# Reading an antibody interface on a DUF2442 protein

The target is a DUF2442 domain-containing protein from Alphaproteobacteria. Its binding site combines a largely acidic set of strands with a neighbouring helix that presents a proline and an arginine.

Target sequence, possibly one domain of the full protein: MSISAESVRFDQDQMWVSLSDGRVLGVPLAWFPRLMGASQAEREAVEISAFGLHWEGLDEDVSVAGLLSGRGDAGGIGGEAA

Starting antibody Fv: VH: QVQLQESGPGLVEPSGTLSLTCAVSGGSISSNYRETWVRQTPGTGLEWIGEIYYRGSTKYNPSLKSRVTISVDKSKNQFSLKLSSVIAADTAAYYCARRERFTYGYQYWGQGTLVTVSS VL: DIQMTQSPSSLSASVGDRVSITCRASQNVYNYLNWYQQKPGKAPKLLINAASSLESGVPSRVSGSGSGTDFTLTISSLQSEDFATYYCQQTFKTPKTFGQGTKVEIK

In silico complex, binder last:
Amino acid sequence: MSISAESVRFDQDQMWVSLSDGRVLGVPLAWFPRLMGASQAEREAVEISAFGLHWEGLDEDVSVAGLLSGRGDAGGIGGEAA
Amino acid sequence: QVQLQESGPGLVEPSGTLSLTCAVSGGSISSNYRETWVRQTPGTGLEWIGEIYYRGSTKYNPSLKSRVTISVDKSKNQFSLKLSSVIAADTAAYYCARRERFTYGYQYWGQGTLVTVSS
Amino acid sequence: DIQMTQSPSSLSASVGDRVSITCRASQNVYNYLNWYQQKPGKAPKLLINAASSLESGVPSRVSGSGSGTDFTLTISSLQSEDFATYYCQQTFKTPKTFGQGTKVEIK
Repeated sequence: MSISAESVRFDQDQMWVSLSDGRVLGVPLAWFPRLMGASQAEREAVEISAFGLHWEGLDEDVSVAGLLSGRGDAGGIGGEAA
Repeated sequence: QVQLQESGPGLVEPSGTLSLTCAVSGGSISSNYRETWVRQTPGTGLEWIGEIYYRGSTKYNPSLKSRVTISVDKSKNQFSLKLSSVIAADTAAYYCARRERFTYGYQYWGQGTLVTVSS
Repeated sequence: DIQMTQSPSSLSASVGDRVSITCRASQNVYNYLNWYQQKPGKAPKLLINAASSLESGVPSRVSGSGSGTDFTLTISSLQSEDFATYYCQQTFKTPKTFGQGTKVEIK
């Protein structure tokens, strides 16, 4: 059974993704420049699917599997992304 | 395994409507993808026309948005391009393309079809 | 619109050469920059996603680097199948614009 997102909230520097297994992931907004540059209202206009978080208005999609595996910023989480 | 194939008339009269269909095989039009049209000329190179999310929301190149419609027919697993009021400058090779929603680049492309606007 | 300027427009090289192609964006696109290869009569093929992520099936001699406004595609040891035209594309803002292309020709 895949882990999925149930909700997300935002502060100034991070998003906090609540997962179906009870964990909460803190994810830097800087990993996703379109989210970092967005207003709070634009960030909150998110669709949550079985596979991830989707911002149609920002043209950004974030995979839960990607977040859990350590995917880097700008469409991925990796140790080398600035 | 996913294949995209453009179809439609190769010749369109000025002021008419260019109409193309992209058939998707080996996969479905779904929330996992964004379906796209791109055109190419020797003079202007590659030009992004627009893309559609399968639920019908669209993004268009502002230079074309008054004349362009992209739509999806999920029952036929096809998406389409209509460009109205065509002029000679609309002569180009037209490609359909697709990206996975978690990637930014377009991984799948049709073979392209030349559309000529005769004056 | 964000303009993408590639250089050089063309280059001639031999098998085994190291080649580099640059792409400059008119404004910050962060790492929302992709690279494509196109051979005559064929559709573009995605090589690099998000400035530096190599697509599946693309040989490791191909690499992408840069962020912000300045990006480079490098082929470390040119092979016969690498003679093609290369395009960068930004996807930070609509319209998702392409560079003018760089033709890599056999010397």

All structures and binding outcomes here are computed, and none has been measured. Antibody residues carry H: or L: for the heavy or light chain and are numbered sequentially along each chain, without a standard antibody scheme. Target residues have no prefix. Each mutant is compared with the parent sequence, meaning the best design so far.

At the outset, H:Arg99 and L:Lys96 form salt bridges with Asp59, while H:Arg101 pairs with Asp61 and contacts His54. H:Phe102 lies across Phe51, His54, Asp61, Val62 and Ser63. Aromatic side chains from the light chain meet the helix at Pro33 and Arg34.

## Tyrosines facing the strands and the helix

The thing to know about H:Y53W is that it leaves the predicted interaction about the same. In CDR-H2, H:Tyr53 only grazes Glu47 and Glu56. The larger tryptophan rests against His54, but H:Arg101 and H:Phe102 lose their hold on that histidine. Gain and loss may cancel, and the parent sequence stays.

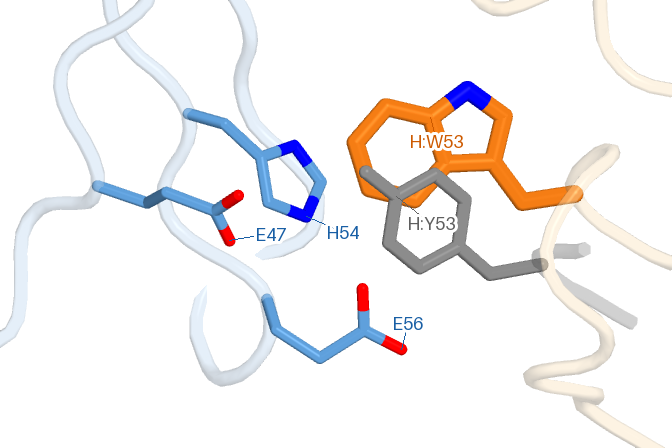
H:Y53W near Glu47, His54 and Glu56, with the old side chain in gray, the new one in orange and target residues in blue. The close-ups each come from a single predicted structure, whose polar contacts are dashed; the description keeps to bonds found in a majority of the models.

For L:Y32M, the predicted change in binding is a decrease. L:Tyr32, in CDR-L1, lays its ring against Pro33 and Arg34 and hydrogen-bonds to Glu60. Methionine keeps only the Arg34 contact, and the antibody shifts, separating H:Arg101 from His54 and H:Phe102 from Phe51. A flexible, nonpolar chain seems a poor replacement for a flat ring with a polar tip, so tyrosine is retained.

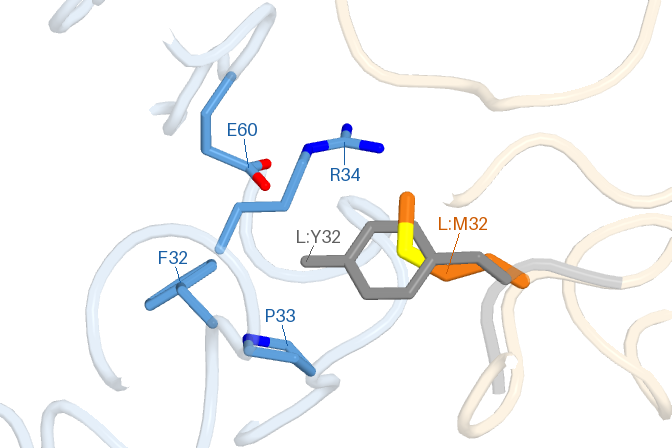
L:Y32M beside Pro33, Arg34 and Glu60 of the target.

The H:Y104L mutant is expected to bind about as well as the parent sequence and is set aside. H:Tyr104, in CDR-H3, hydrogen-bonds to Glu60 and the backbone of Gly75, and also leans on that glycine. Leucine makes no lasting contact. As the antibody moves, H:Arg101 and H:Phe102 leave His54, but new hydrogen bonds from H:Arg34 to His54 and from H:Arg101 to Ser49 may compensate.

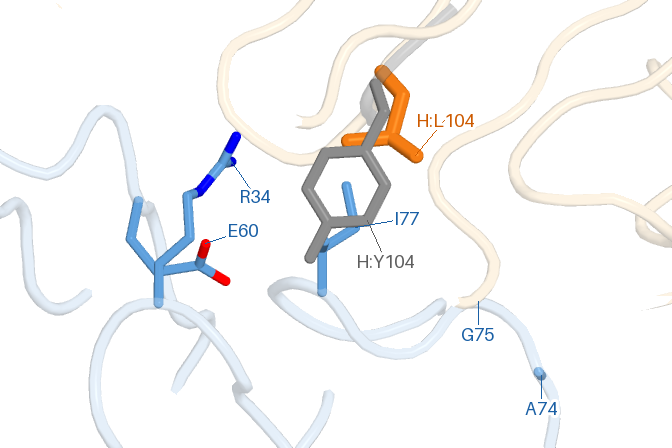
H:Y104L with target residues Arg34, Glu60 and Gly75.

Modelled binding after H:Y104V is also about the same, and the parent sequence is unchanged. Valine gives up the tyrosine's contacts, and His54 again changes partners: H:Arg101 and H:Phe102 let go, while H:Arg34 and H:Tyr53 engage it. H:Tyr53 also gains a hydrogen bond to Glu47. Together, the leucine and valine mutants suggest that a well-connected residue can be dispensable when neighbouring loops find alternatives.

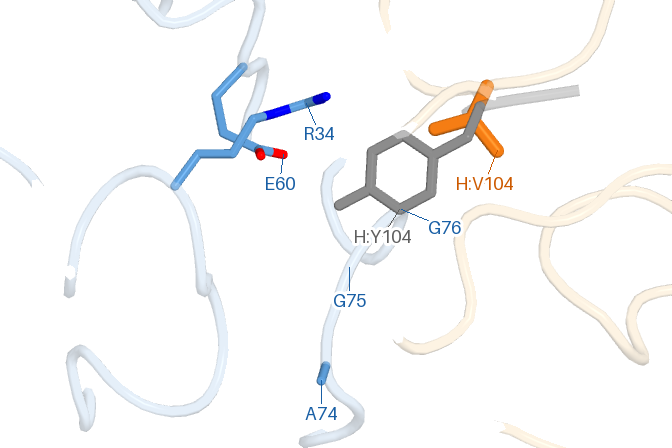
H:Y104V with target residues Glu60, Ala74, Gly75 and Gly76.

The point about L:Y32I is that it greatly weakens the predicted interaction. The mutant cannot be placed reliably on the target, so there are no new contacts to read. Isoleucine branches close to the backbone and has no hydroxyl, so it probably cannot cover Pro33 and Arg34 as tyrosine does, and it offers Glu60 no hydrogen bond. As with methionine, hydrophobicity alone appears insufficient, and L:Tyr32 stays.

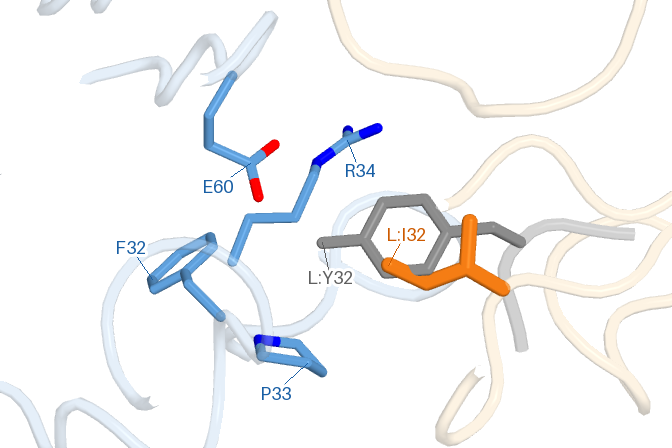
L:Y32I with target residues Pro33, Arg34 and Glu60.

## The edges near Phe51 and Pro33

For H:N32E, the computed change in binding is essentially none. H:Asn32, in CDR-H1, has no stable contact with the target, and glutamate merely brushes Phe51. The position seems too peripheral for an added negative charge to matter, even against an acidic site. The substitution is not kept.

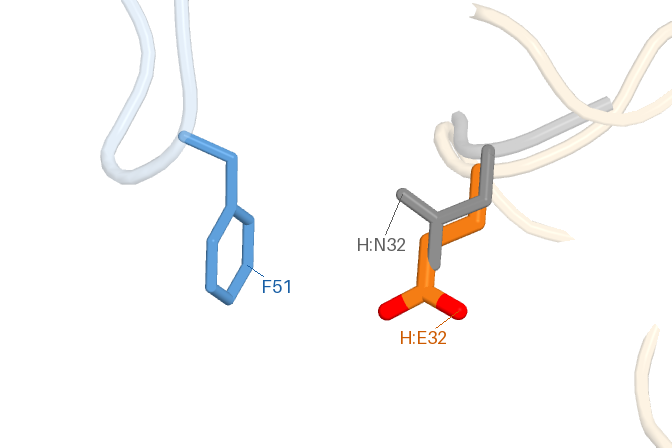
H:N32E beside Phe51 of the target.

The L:Y30F mutant binds about equally well in the prediction, so tyrosine remains. Either ring at this CDR-L1 position sits against Pro33. Because phenylalanine is tyrosine without the hydroxyl, the comparison suggests that the ring does the work. Aromatic faces commonly pair well with the slightly polarized C–H groups of proline.

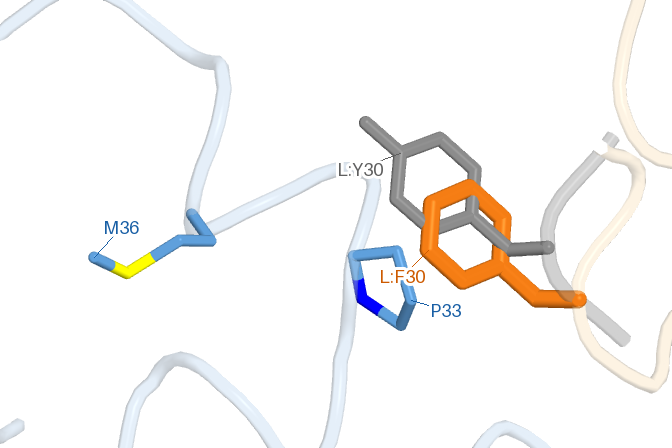
L:Y30F beside Pro33 and Met36 of the target.

## The heavy chain along the acidic surface

Predicted binding after H:K59F is stronger, and this mutant becomes the parent sequence. H:Lys59, in CDR-H2, lies against Asp59, whereas phenylalanine only skims Glu56. The antibody settles differently: H:Tyr53 gains a hydrogen bond to Asp59 and H:Ser57 presses against Glu56, while H:Arg101 loses its His54 hydrogen bond and Asp61 salt bridge. Since the new ring touches so little, the benefit may come from this rearrangement, though the contacts do not settle the matter.

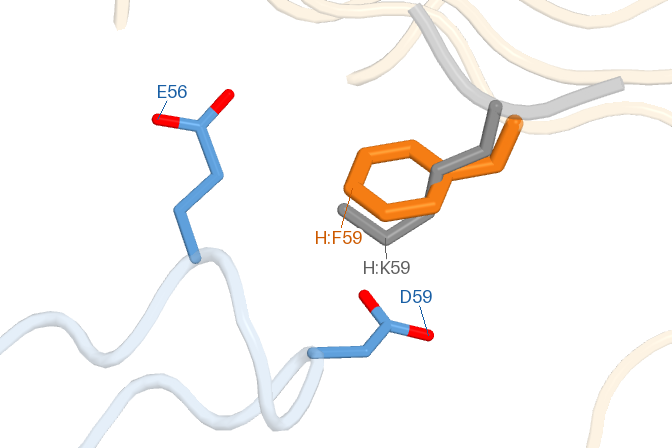
H:K59F with target residues Glu56 and Asp59.

What matters about H:T103S is that it leaves the modelled interaction much as it is. Neither threonine nor serine at this CDR-H3 position holds a steady contact with the target. The adjacent H:Tyr104 stops leaning on Gly75 at no apparent cost, consistent with the tolerance already seen there. Threonine stays.

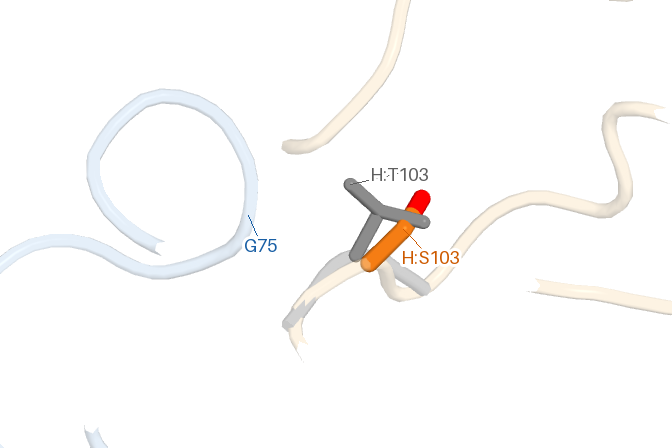
H:T103S near Gly75 of the target.

For H:R34K, the predicted change in binding is negligible. In the current parent sequence, H:Arg34 of CDR-H1 forms a salt bridge with Asp61, and lysine reaches Asp59 as well. H:Arg101 gains salt bridges to Glu47 and Asp61 and a hydrogen bond to His54, but H:Tyr53 loses its bond to Asp59 and H:Tyr104 its packing against Gly75. Extra ion pairs may yield little because charged groups must shed water to form them. Arginine is retained.

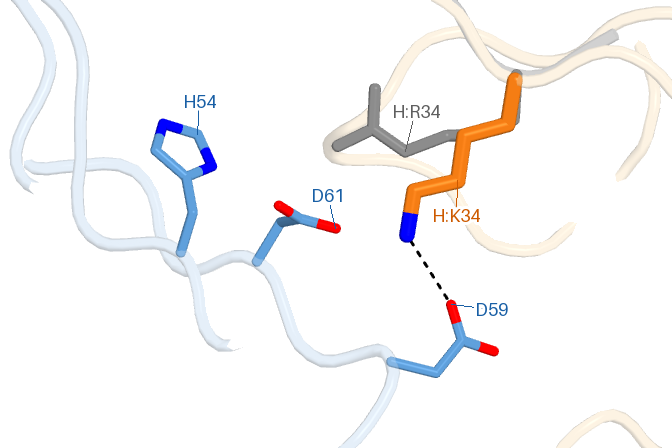
H:R34K with target residues His54, Asp59 and Asp61.

The H:Y53S mutant is predicted to bind about equally well and is not carried forward. H:Tyr53 now rests on Glu56 and hydrogen-bonds to Asp59. Serine stays against Glu56 and directs its hydrogen bond there. H:Arg34 switches its salt bridge from Asp61 to Asp59 and bonds to the Glu56 backbone. The closely spaced acids seem to offer interchangeable partners.

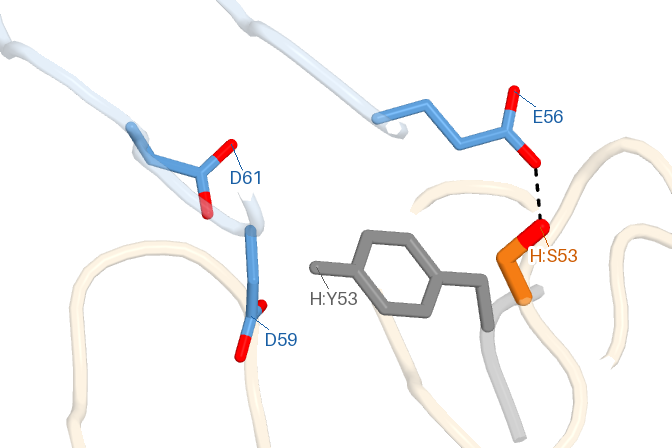
H:Y53S with target residues Glu56, Asp59 and Asp61.

## The light chain around Pro33 and Arg34

Computed binding after L:Y30R is far weaker, and the substitution is discarded. The ring that covers Pro33 is gone, and no dependable arrangement of the complex emerges. Since phenylalanine is tolerated here, losing the aromatic face is a likely cause. Placing a positive charge near the target's Arg34 may add to the penalty.

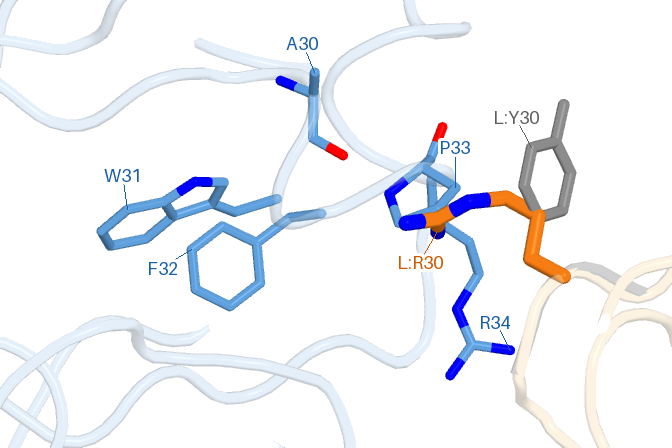
L:Y30R laid onto the pose of the parent sequence, with target residues Trp31, Pro33 and Arg34.

The thing to note about L:F92R is that it weakens the predicted interaction. L:Phe92, in CDR-L3, holds Arg34 through side-chain packing and a backbone hydrogen bond. Arginine preserves the bond but loses the packing, and a new contact between H:Phe102 and Gly52 does not make up the difference. The target's arginine probably prefers a ring to another cation as its neighbour. Phenylalanine stays.

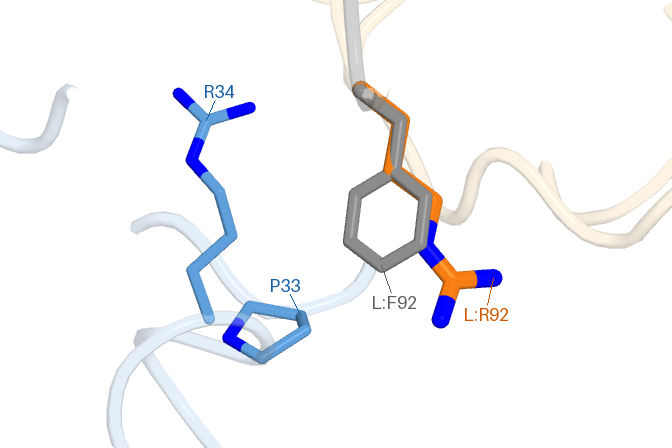
L:F92R beside Pro33 and Arg34 of the target.

## CDR-H2 and CDR-L2 on the flanks

For H:S57T, the predicted change in binding is an increase, and it joins H:K59F in the parent sequence. Threonine keeps the hydrogen bond that serine makes from CDR-H2 to Glu56, though not the packing. Elsewhere, H:Phe59 comes to rest on Asp59 and H:Phe102 on Gly52. The added methyl group may adjust how the loop sits, but the local contacts alone do not explain the gain.

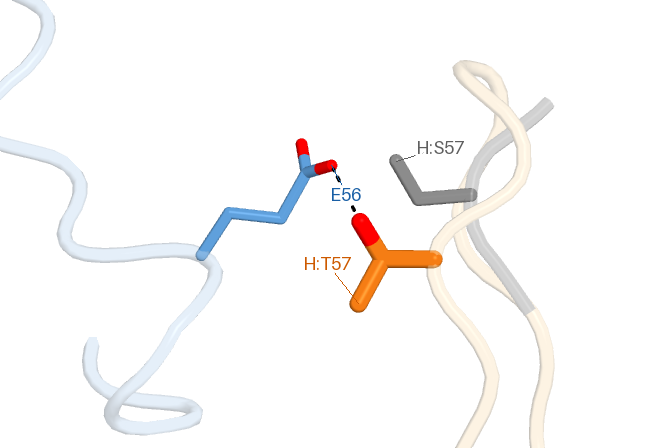
H:S57T beside Glu56 of the target.

The L:A50S mutant is expected to bind about as well as its parent sequence, so alanine remains. L:Ala50, in CDR-L2, lightly touches Gly75 and Gly76, while serine finds no steady partner for its hydroxyl. H:Tyr104 trades packing against Glu60 for a hydrogen bond to the Asp61 backbone, apparently an even exchange.

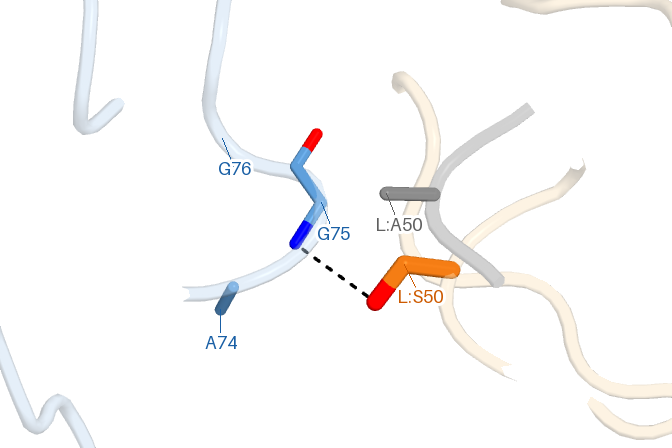
L:A50S near Ala74, Gly75 and Gly76 of the target.

Modelled binding after H:T57R is about the same. Arginine lies against Glu56 without threonine's hydrogen bond, and nearby H:Arg55 gains a salt bridge to that glutamate. A hydroxyl at this position therefore seems optional when the loop engages Glu56 another way. The parent sequence keeps threonine.

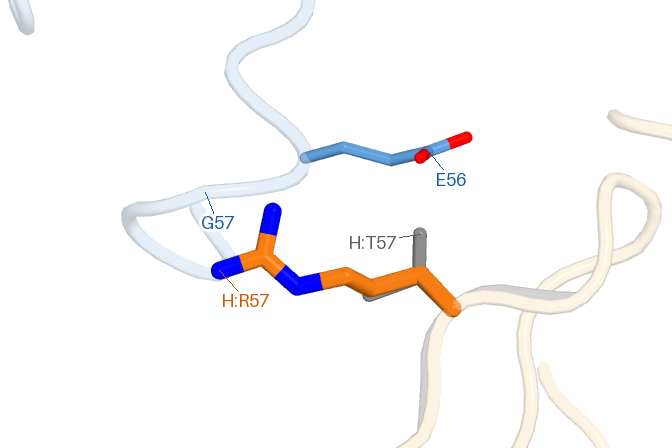
H:T57R with target residues Glu56 and Gly57.

## CDR-L1 and CDR-L3 at the helical patch

The thing to know about L:N31Y is that it strengthens the predicted interaction. L:Asn31 has no lasting contact with the target. Tyrosine reaches Trp31, Pro33 and Ile77 and hydrogen-bonds to the Trp31 backbone. Its ring plausibly buries this nonpolar patch while the bond helps orient it, extending the interface with no contacts lost elsewhere. The substitution enters the parent sequence.

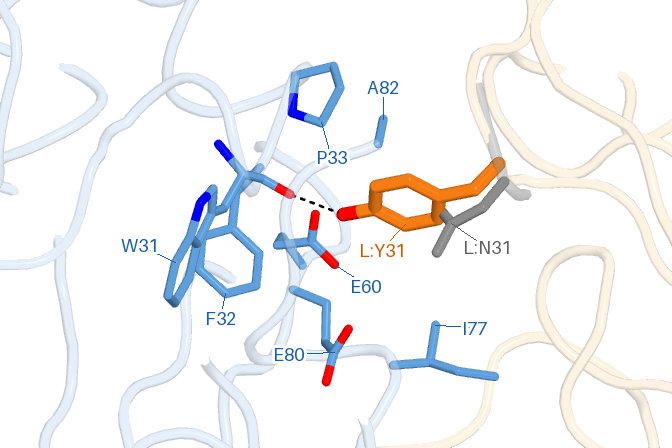
L:N31Y with target residues Trp31, Pro33 and Ile77.

For L:F92A, the computed change in binding is a decrease. In this parent sequence, L:Phe92 covers Pro33 and Arg34 and makes its backbone hydrogen bond to the latter. Alanine scarcely reaches Arg34, and even the backbone bond disappears. Alanine adds no charge, so the missing ring is the simplest explanation that also fits the arginine mutant. Phenylalanine is retained.

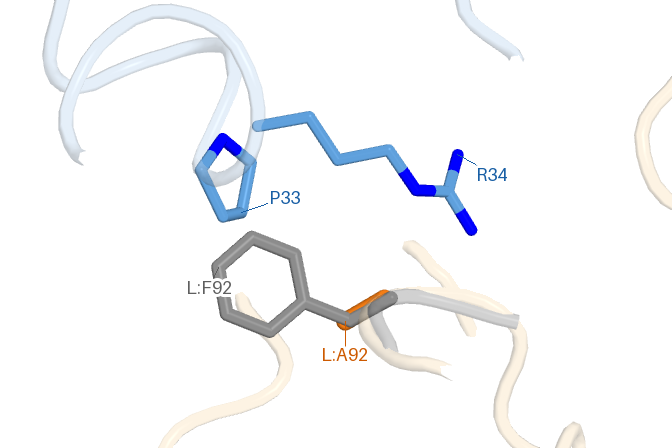
L:F92A beside Pro33 and Arg34 of the target, with the parent antibody laid onto the mutant's pose.

## The interface as a whole

The best design is H:K59F + H:S57T + L:N31Y, which is predicted to bind far better than the starting antibody and has a confidently modelled interface.

Its sequence: VH: QVQLQESGPGLVEPSGTLSLTCAVSGGSISSNYRETWVRQTPGTGLEWIGEIYYRGTTFYNPSLKSRVTISVDKSKNQFSLKLSSVIAADTAAYYCARRERFTYGYQYWGQGTLVTVSS VL: DIQMTQSPSSLSASVGDRVSITCRASQNVYYYLNWYQQKPGKAPKLLINAASSLESGVPSRVSGSGSGTDFTLTISSLQSEDFATYYCQQTFKTPKTFGQGTKVEIK

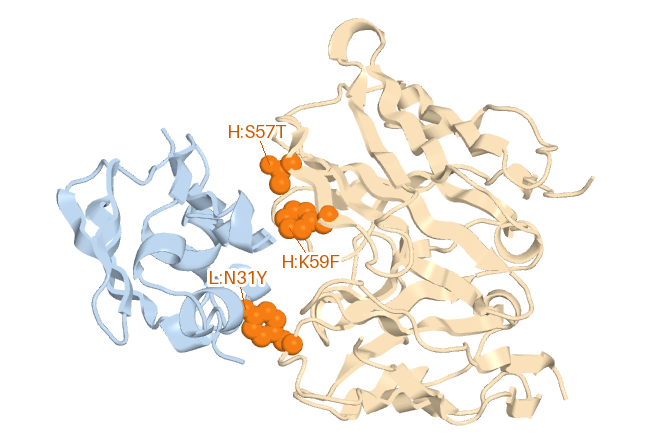
The whole final complex, with the target in pale blue, the antibody in pale orange and side chains that differ from the start as orange spheres.

The predictions most clearly favor aromatic side chains around the target's Pro33 and Arg34: tyrosine or phenylalanine at L:30, tyrosine at L:31 and L:32, and phenylalanine at L:92. L:Tyr31 and L:Tyr32 combine packing with hydrogen bonds, to the Trp31 backbone and Glu60 respectively.

Along the acidic strands, the favored design supplies positive charges and hydrogen-bond donors. H:Arg99 and L:Lys96 pair with Asp59, H:Arg34 with Asp61, and H:Arg55 with Glu47 and Glu56, while H:Phe102 spreads across the strands. Of these positions only H:34 is varied, and it accepts lysine, so the importance of the others is inferred from contacts. In CDR-H2, the predictions prefer phenylalanine to lysine at H:59 and threonine to serine at H:57, where arginine does about as well as threonine. Positions H:32, H:53, H:103, H:104 and L:50 tolerate the substitutions tried.

Additional salt bridges do not by themselves improve predicted binding. The changes to avoid are those that trade the light-chain rings at the helix for aliphatic, small or positively charged side chains.